Editing an antibody Fv against TraR

Target, the conjugal transfer protein TraR from Cupriavidus: MEGDMSHLNPEQLAALRGRLDARERELQPLYQQGRDRPSSNPAREPQDLVDTAEGVNEELDRAALQQHYRGELDDIAQARERMDAGEYGVCQDCEQEIPYERLLANPTATRCAPCQERRERTFAT

Starting Fv, with heavy (HC) and light (LC) chains each numbered sequentially: VH: QVQLVQSGAEVKKPGASVKVSCKASGYKITWRNINWVRQATGQGLEWMGWMNPDDGDTGYAQKFQGRVTMTRNTSISTAYMELSSLRSEDTAVYYCARTGVVTKTGGNGGFRVWGQGTTVTVSS VL: QSVLTQPPSVSAAPGQKVTISCSGSSSNIGSNDVYWYQQLPGTAPKLLIYSNSNRPSGIPDRFSGSKSGTSATLGITGLQTGDEADYYCGTRDDSFLGARVFGGGTKLTVL

In silico complex, binder last:
């Protein structure tokens, strides 16, 4: 049905897709690098609990960062999928259009600013 | 093309429950809320509620609070509306619907896509 | 009882024009966009006007919409026998996020 297309014109959509592509290119090596790095030193002699605790904390930090990069890459893939289907730029909660300036700042946004703020307050409590 | 296809007609006795299904195609069901609207014979449209298929959140019209449950199964792209404690006045055609993408005017989307409707008859 | 008030029926001859009113309150039409639906007998409603005055693709320009204050109007010019249908206005209601209300419907007869 005509009229199901995004409120964004073709030049705006191209600019947003370009920002998604650039962010993906930035994230791919960071995700691969974190996945391939050695996580421990198995030849290391036993040491006091302080050294062991440092090793565990470094592993947790690395895992959290890798999970974050995976999540951002997934968000980019989903944003492209919505663009290809003509469903991009609509707030997931209130179903109103997301302003171009908000999408330009965060091309993977699925919520308008008011709905995003409401959701963050709800789940922060 | 975006399409919503509903389950077939139901005949129920007072006090029973009915569960109507709404299968989405042409898009990922998690992208838009599914709204349910009913229409008794010779009467107007009555909004029942919305359900967000992404997280299962819902908002029900006060008249149906406590009797309606809206759910989904995203793996088969299907939304459901269950109405319990049926009465003869619940005899109606039940529609699922979703919005379209709004224009650059910034207005709310109307219900652009409707299911074909499911007739539920509650016989006394 | 419908939340939005519409006349129960209107009629006019082929080729003429008709308007259908929709009256609400500050918490619905006054704060939110209005949508119009056409329902031909035995069919699901069809979106006719969105965001007060816009037509989806495929809707001829003889259908028009407007909104002023807490009221909205659907205009139909050049009436055709195929326009015989029920017409509903709808809008959001401010009671909670995503809430919706409809008018009671107007039956259009083309004589």
């Amino acid at each position: 049905m005509e009229g199901d297309m995004s409120h964004l014109n073709p030049e705006q959509l191209a600019a947003l897709r370009g920002r998604l592509d650039a962010r993906e290119r930035e994230l791919q090596p960071l995700y691969q690098q974190g996945r391939d790095r050695p996580s421990s030193n198995p030849a290391r002699e036993p040491q006091d609990l302080v050294d062991t605790a440092e090793g565990v904390n470094e592993e947790l930090d690395r895992a959290a960062l890798q999970q974050h990069y995976r999540g951002e890459l997934d968000d980019i893939a989903q944003a492209r999928e919505r663009m290809d289907a003509g469903e991009y730029g609509v707030c997931q909660d209130c179903e109103q259009e997301i302003p171009y300036e908000r999408l330009l700042a965060n091309p993977t946004a699925t919520r308008c600013a008011p709905c995003q703020e409401r959701r963050e307050r709800t789940f922060a409590t | 093309q975006v399409q919503l296809v509903q389950s077939g007609a139901e005949v129920k006795k007072p006090g029973a429950s009915v569960k109507v299904s709404c299968k989405a195609s042409g898009y990922k069901i998690t992208w838009r809320n599914i709204n349910w609207v009913r229409q008794a014979t010779g009467q107007g449209l009555e909004w029942m509620g919305w359900m967000n298929p992404d997280d299962g959140d819902t908002g029900y019209a006060q008249k149906f609070q406590g009797r309606v449950t809206m759910t989904r199964n995203t793996s088969i792209s299907t939304a459901y509306m269950e109405l319990s404690s049926l009465r003869s006045e619940d005899t109606a055609v039940y529609y699922c619907a979703r919005t379209g993408v709004v224009t650059k005017t910034g207005g709310n989307g109307g219900f652009r896509v409707w299911g074909q409707g499911t007739t539920v008859t509650v016989s006394s | 009882q419908s939340v939005l008030t519409q006349p129960p029926s209107v009629s006019a001859a082929p080729g003429q024009k008709v308007t259908i009113s929709c009256s609400g309150s500050s918490s619905n039409i006054g704060s939110n966009d209005v949508y119009w639906y056409q329902q031909l007998p035995g069919t699901a409603p069809k979106l006719l006007i969105y965001s007060n005055s816009n037509r989806p693709s495929g809707i001829p320009d003889r259908f028009s919409g407007s909104k002023s204050g807490t009221s909205a109007t659907l205009g139909i010019t050049g009436l055709q026998t195929g326009d015989e249908a029920d017409y509903y206005c709808g809008t959001r209601d401010d009671s909670f996020l995503g809430a919706r209300v409809f008018g009671g419907g107007t039956k259009l007869t083309v004589l």

All structures and outcomes were computed rather than measured, with each variant judged by a structure prediction model's score for the interface.

Variant 1. HC Asn52→Ser/LC Arg92→Trp replaced an asparagine that grazed target Gln92 and Asp93 and an arginine hydrogen-bonded to the backbone of target Cys94. The predicted effect was strongly negative, so the starting Fv remained the working design. No reliable complex emerged to explain why.

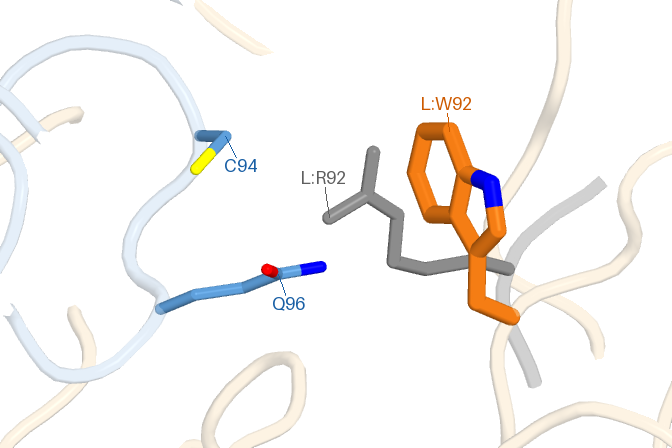
LC Arg92→Trp is shown near target Cys94 and Gln96, with the old side chain gray, the new one orange and target residues blue. Throughout, dashed lines are the polar contacts of just the one model drawn; the discussion ignores those that don't recur across predictions.

Variant 2. The edits were HC Val102→Tyr/Lys104→Ser/Gly106→Thr and LC Leu97→Gln. Val102 had brushed target Met5, His7 and Glu97, Lys104 had no stable partner, Gly106's backbone bonded to target Glu97, and Leu97 rested against target Cys94. This variant came out behind in the prediction. LC Gln97 bonded to target Arg118, but HC Thr106 lost contact, and HC Tyr102 and Ser104 only skimmed the surface. The missing backbone bond and a new closeness between the like charges of HC Asp55 and target Asp93 may have outweighed the gain.

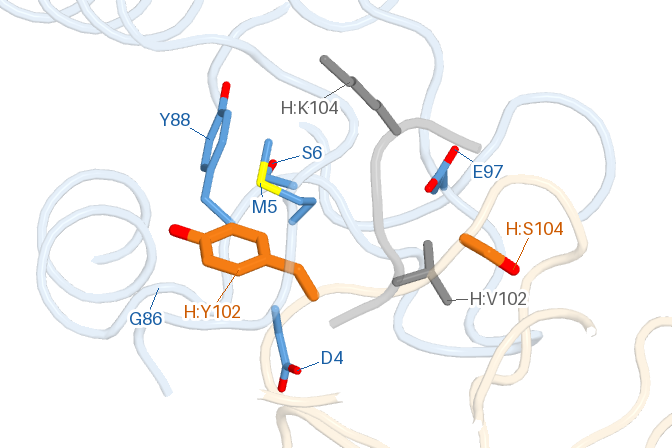
HC Val102→Tyr/Lys104→Ser is shown with target Asp4, Gly86 and Glu97, the old binder overlaid on the new pose.

Variant 3. HC Arg32→Phe/Asp55→Ser/Val102→Ile/Asn108→Ser altered two salt-bridging residues: Arg32 had paired with target Glu87 while contacting Val90, and Asp55 with target Arg119. Val102 was peripheral and Asn108 unengaged. The modelled interface deteriorated sharply. HC Phe32 still lay against target Glu87 and Val90, and HC Ser108 and LC Arg100 engaged target Glu95, although HC Asn33 lost its bond there. Neutral side chains probably could not compensate for the two charge pairs.

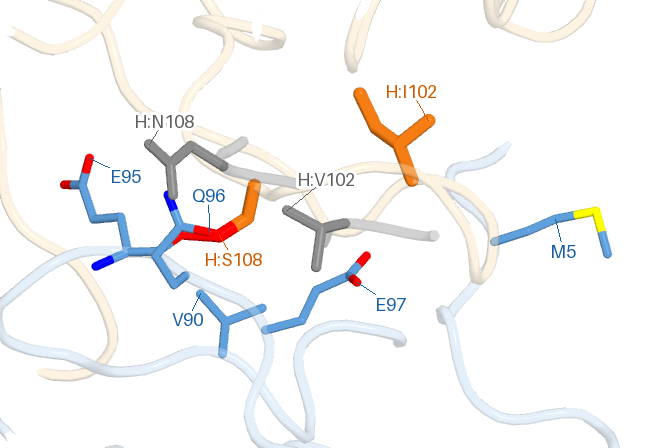
HC Asn108→Ser/Val102→Ile is shown with target Val90, Glu95 and Glu97, the old binder overlaid on the new pose.

Variant 4. HC Gly109→Asp/LC Asn52→Asp replaced a glycine lightly touching target Glu95 and an asparagine without lasting contacts. The pair was predicted to weaken binding. Neither aspartate found a firm partner, though HC Val102 gained packing with target His7 and Val90. Extra negative charge plausibly suited this acidic site poorly.

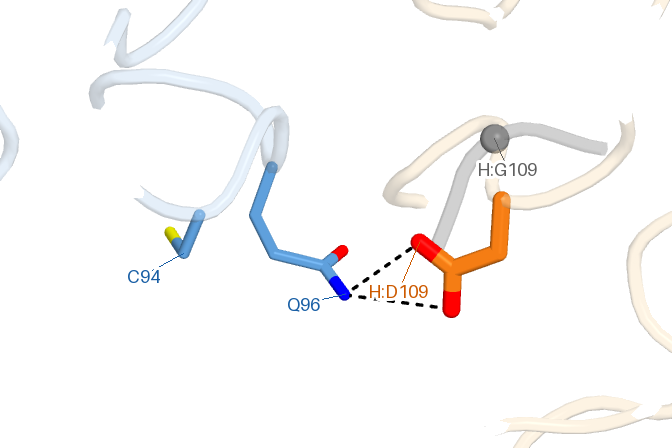
HC Gly109→Asp is shown with target Cys94 and Gln96.

Variant 5. HC Lys28→Pro/Asn33→Leu/Asn108→Ser came with LC Leu97→Phe. Lys28 had formed a salt bridge with target Glu81, Asn33 held target Glu95 by packing and a backbone hydrogen bond, Asn108 was unengaged, and Leu97 met target Cys94. The variant was superior by the score and became the working design. LC Phe97 spread across target Asp93, Cys94, Cys115 and Arg118, while HC Leu33 kept the bond to target Glu95, which needed no polar side chain. HC Pro28 gave up the salt bridge, and HC Ser108 made only faint contacts. The ring's broader packing was a likely benefit, but no edit was tested alone.

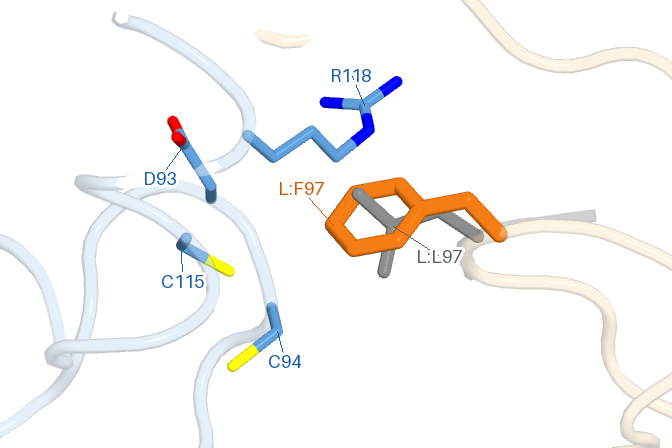
LC Leu97→Phe is shown with target Asp93, Cys94, Cys115 and Arg118.

Variant 6. HC Arg32→Lys/Leu33→Asn changed residues holding target Glu87, Val90 and Glu95, while LC Arg92→Gln/Phe97→Ile changed those on and around target Cys94. The result fell far behind in the prediction. The model could not place the antibody reliably, so the loss could not be traced to a particular contact.

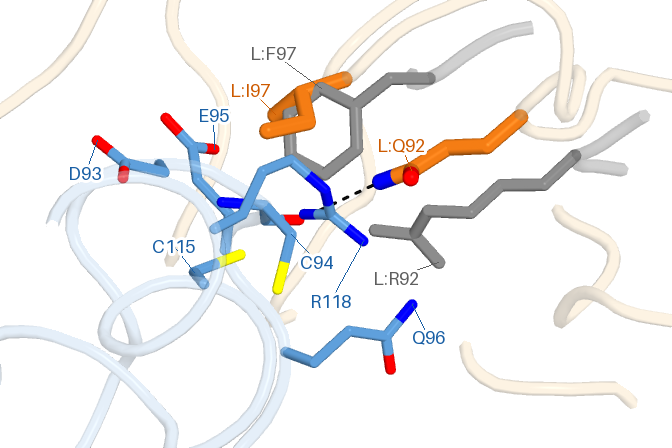
LC Phe97→Ile/Arg92→Gln is shown with target Asp93, Cys94, Cys115 and Arg118.

Variant 7. HC Thr99→Tyr/LC Ser57→Asn exchanged two small hydroxyl residues, hydrogen-bonded to target Glu95 and Asp4 respectively. The modelled interface improved, and both edits entered the working design. HC Tyr99 lay against target Glu95 and bonded to its backbone. LC Asn57 both bonded to and packed against target Asp4, which also gained a salt bridge from HC Arg112 and a hydrogen bond from LC Tyr50. HC Arg32 added a bond to the backbone of target Glu87. This wider polar network may explain the gain, though the two edits' shares were not separated.

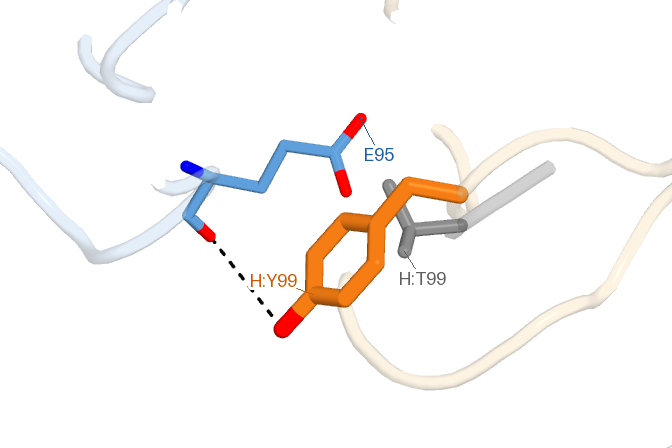
HC Thr99→Tyr is shown beside target Glu95.

Variant 8. In HC Trp31→Glu/LC Asn57→Met, the tryptophan had covered target Glu81, Arg82, Ala85 and Glu87, and the asparagine had held target Asp4. Binding was predicted to weaken greatly. No dependable arrangement was found, but swapping a broad ring for an acid beside two target glutamates could have cost packing and added repulsion. Methionine also lacked asparagine's hydrogen-bonding amide.

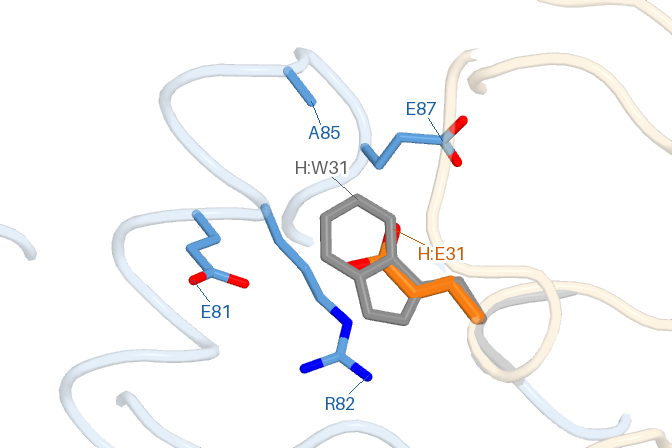
HC Trp31→Glu is shown with target Glu81, Arg82, Ala85 and Glu87, the variant overlaid on the earlier design's pose.

Variant 9. HC Gly107→Asn/Arg112→Lys replaced two partners of target Asp4, and LC Arg92→Ser/Phe97→Ala shortened two partners of target Cys94. By the score, this variant was far inferior. HC Lys112 did not keep the salt bridge despite its charge, and the other new residues made only glancing contacts. HC Tyr99 and LC Tyr50 lost hydrogen bonds too, suggesting that both patches had loosened together.

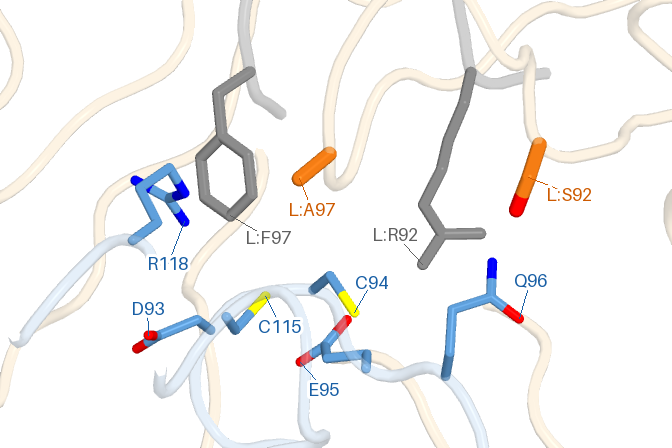
LC Phe97→Ala/Arg92→Ser is shown with target Cys94, Gln96, Cys115 and Arg118.

Variant 10. HC Asp54→Arg/LC Arg55→Tyr reversed the charge of a residue bonded to target Gln92 and replaced one at the fringe of target Asp4. A large negative effect was predicted. HC Arg54 still bonded to target Gln92 but sat near the positive target Arg82. The antibody shifted, shedding some contacts with target Glu95 and Asp4, possibly because of that repulsion.

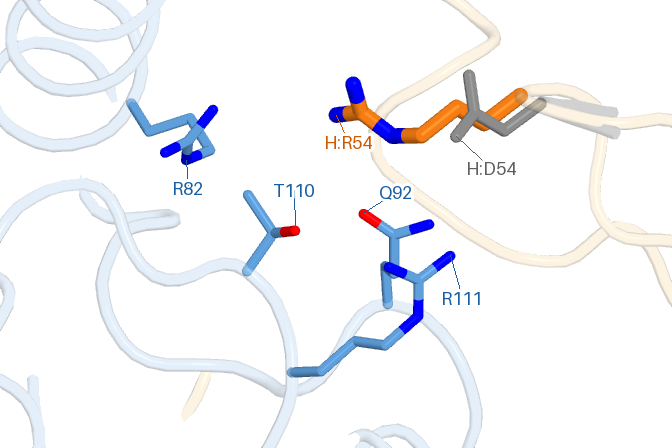
HC Asp54→Arg is shown with target Arg82, Gln92, Thr110 and Arg111.

Variant 11. HC Leu33→Asn/LC Asn57→Ser restored the starting residues at positions holding target Glu95 and Asp4. The variant came out behind the working design in the prediction. HC Asn33 now bonded to the backbone of target Asp93, and LC Ser57 merely brushed target Gly3. HC Arg112 and LC Tyr50 also released target Asp4, a loss that may have outweighed new contacts elsewhere.

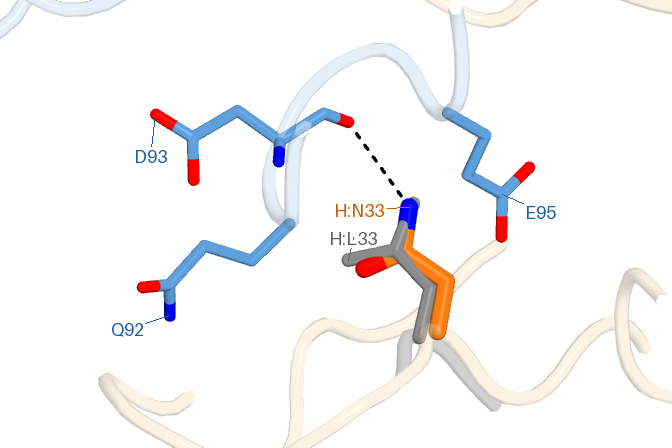
HC Leu33→Asn is shown with target Gln92, Asp93 and Glu95.

Variant 12. HC Thr30→Glu/Arg32→Lys/Tyr99→Ile was combined with LC Phe97→Leu. Thr30 had grazed target Gln92, Arg32 held target Glu87 and Val90, Tyr99 held target Glu95, and Phe97 covered the patch around target Cys94. The modelled interface deteriorated severely, leaving no trustworthy complex to inspect. As in variant 6, lysine at HC 32 coincided with loss of the LC 97 ring, so neither could be blamed individually.

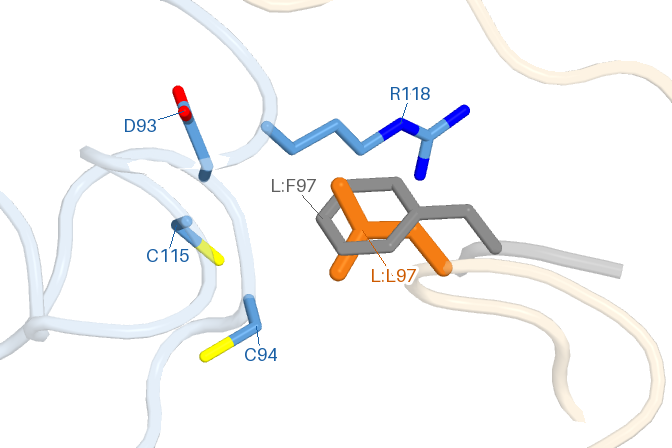
LC Phe97→Leu is shown with target Asp93, Cys94, Cys115 and Arg118.

Variant 13. HC Asp57→Ser/Tyr99→Phe changed an aspartate scarcely reaching target Arg118 and the tyrosine bonded to the backbone of target Glu95. The predicted effect was about neutral, and the working design was kept. HC Phe99 retained the packing without the bond, while HC Ser108 bonded to that backbone and HC Thr105 to the backbone of target Leu8. Some bonds to target Asp4 and Glu87 disappeared. The tyrosine hydroxyl seemed dispensable here, perhaps because other contacts compensated.

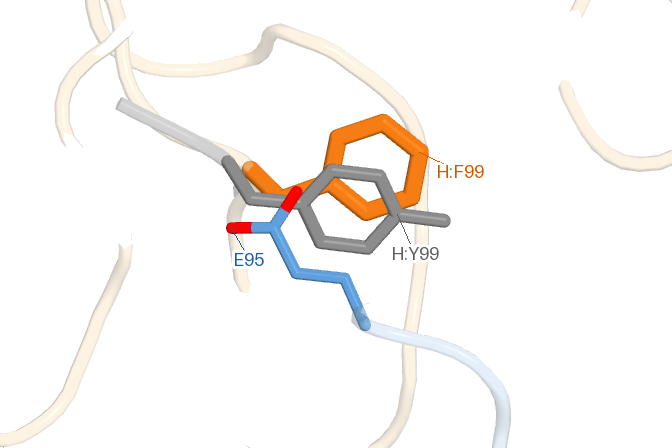
HC Tyr99→Phe is shown beside target Glu95.

Variant 14. The edits were HC Thr30→Asn/Trp31→Glu/Val101→Tyr/Lys104→Ile. Trp31 had covered the patch around target Ala85, Val101 leaned on target Glu87, and Thr30 and Lys104 made marginal contacts. The prediction put this variant far behind, with no credible placement on the target. The echo of variant 8 suggested that HC Trp31 mattered, although other edits accompanied its replacement both times.

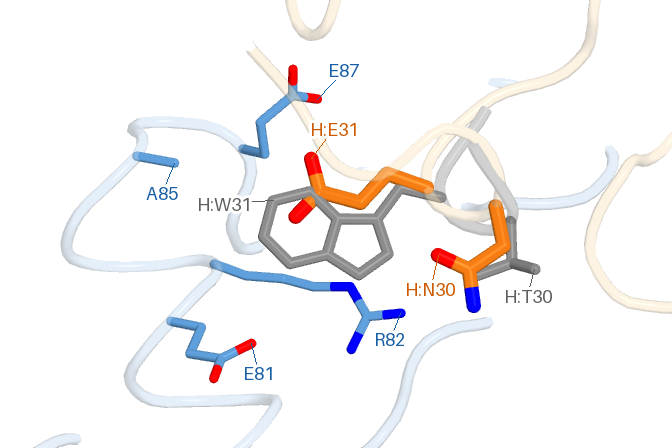
HC Trp31→Glu/Thr30→Asn is shown with target Glu81, Arg82, Ala85 and Glu87, the variant overlaid on the earlier design's pose.

The best design overall was variant 7, carrying HC Lys28→Pro/Asn33→Leu/Thr99→Tyr/Asn108→Ser and LC Ser57→Asn/Leu97→Phe. Its interface was confidently modelled, and it was predicted to bind more strongly than the starting Fv.

Final sequence: VH: QVQLVQSGAEVKKPGASVKVSCKASGYPITWRLINWVRQATGQGLEWMGWMNPDDGDTGYAQKFQGRVTMTRNTSISTAYMELSSLRSEDTAVYYCARYGVVTKTGGSGGFRVWGQGTTVTVSS VL: QSVLTQPPSVSAAPGQKVTISCSGSSSNIGSNDVYWYQQLPGTAPKLLIYSNSNRPNGIPDRFSGSKSGTSATLGITGLQTGDEADYYCGTRDDSFFGARVFGGGTKLTVL

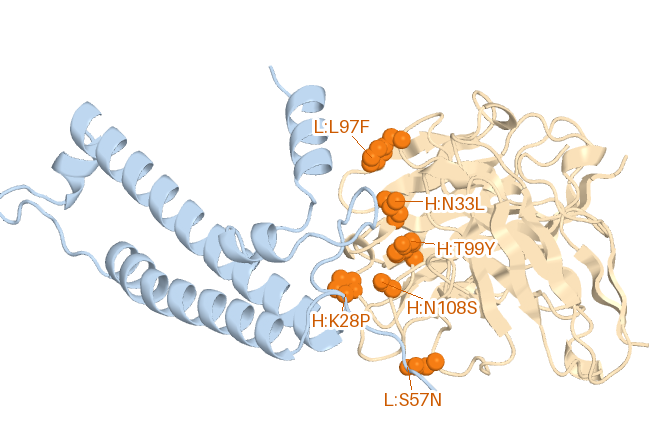
The final complex is shown with the target pale blue, the binder pale orange and side chains that differ from the start as orange spheres.

Against this largely acidic site, the predictions favored well-placed positive charges: HC Arg32 and Arg98 at target Glu87, LC Arg100 at target Glu95, and HC Arg112 at target Asp4. Acids fitted where they had partners, as HC Asp54 did with target Gln92 and HC Asp55 with target Arg119.

They also favored broad aromatic side chains at HC 31 against the end of the target helix bearing Ala85, at LC 97 over target Cys94 and Cys115, and at HC 99 against target Glu95, where tyrosine or phenylalanine appeared acceptable. Hydrogen-bond donors completed the interface: LC Tyr50 and Asn57 at target Asp4, LC Arg92 at the backbone of target Cys94, and the backbone of HC Leu33 at target Glu95.

The predictions disfavored variants that brought like charges together, removed the salt bridges to target Glu87 and Arg119, or gave up the rings at HC 31 or LC 97. Because edits always came in groups, these preferences were better supported as a pattern than as rules for single positions.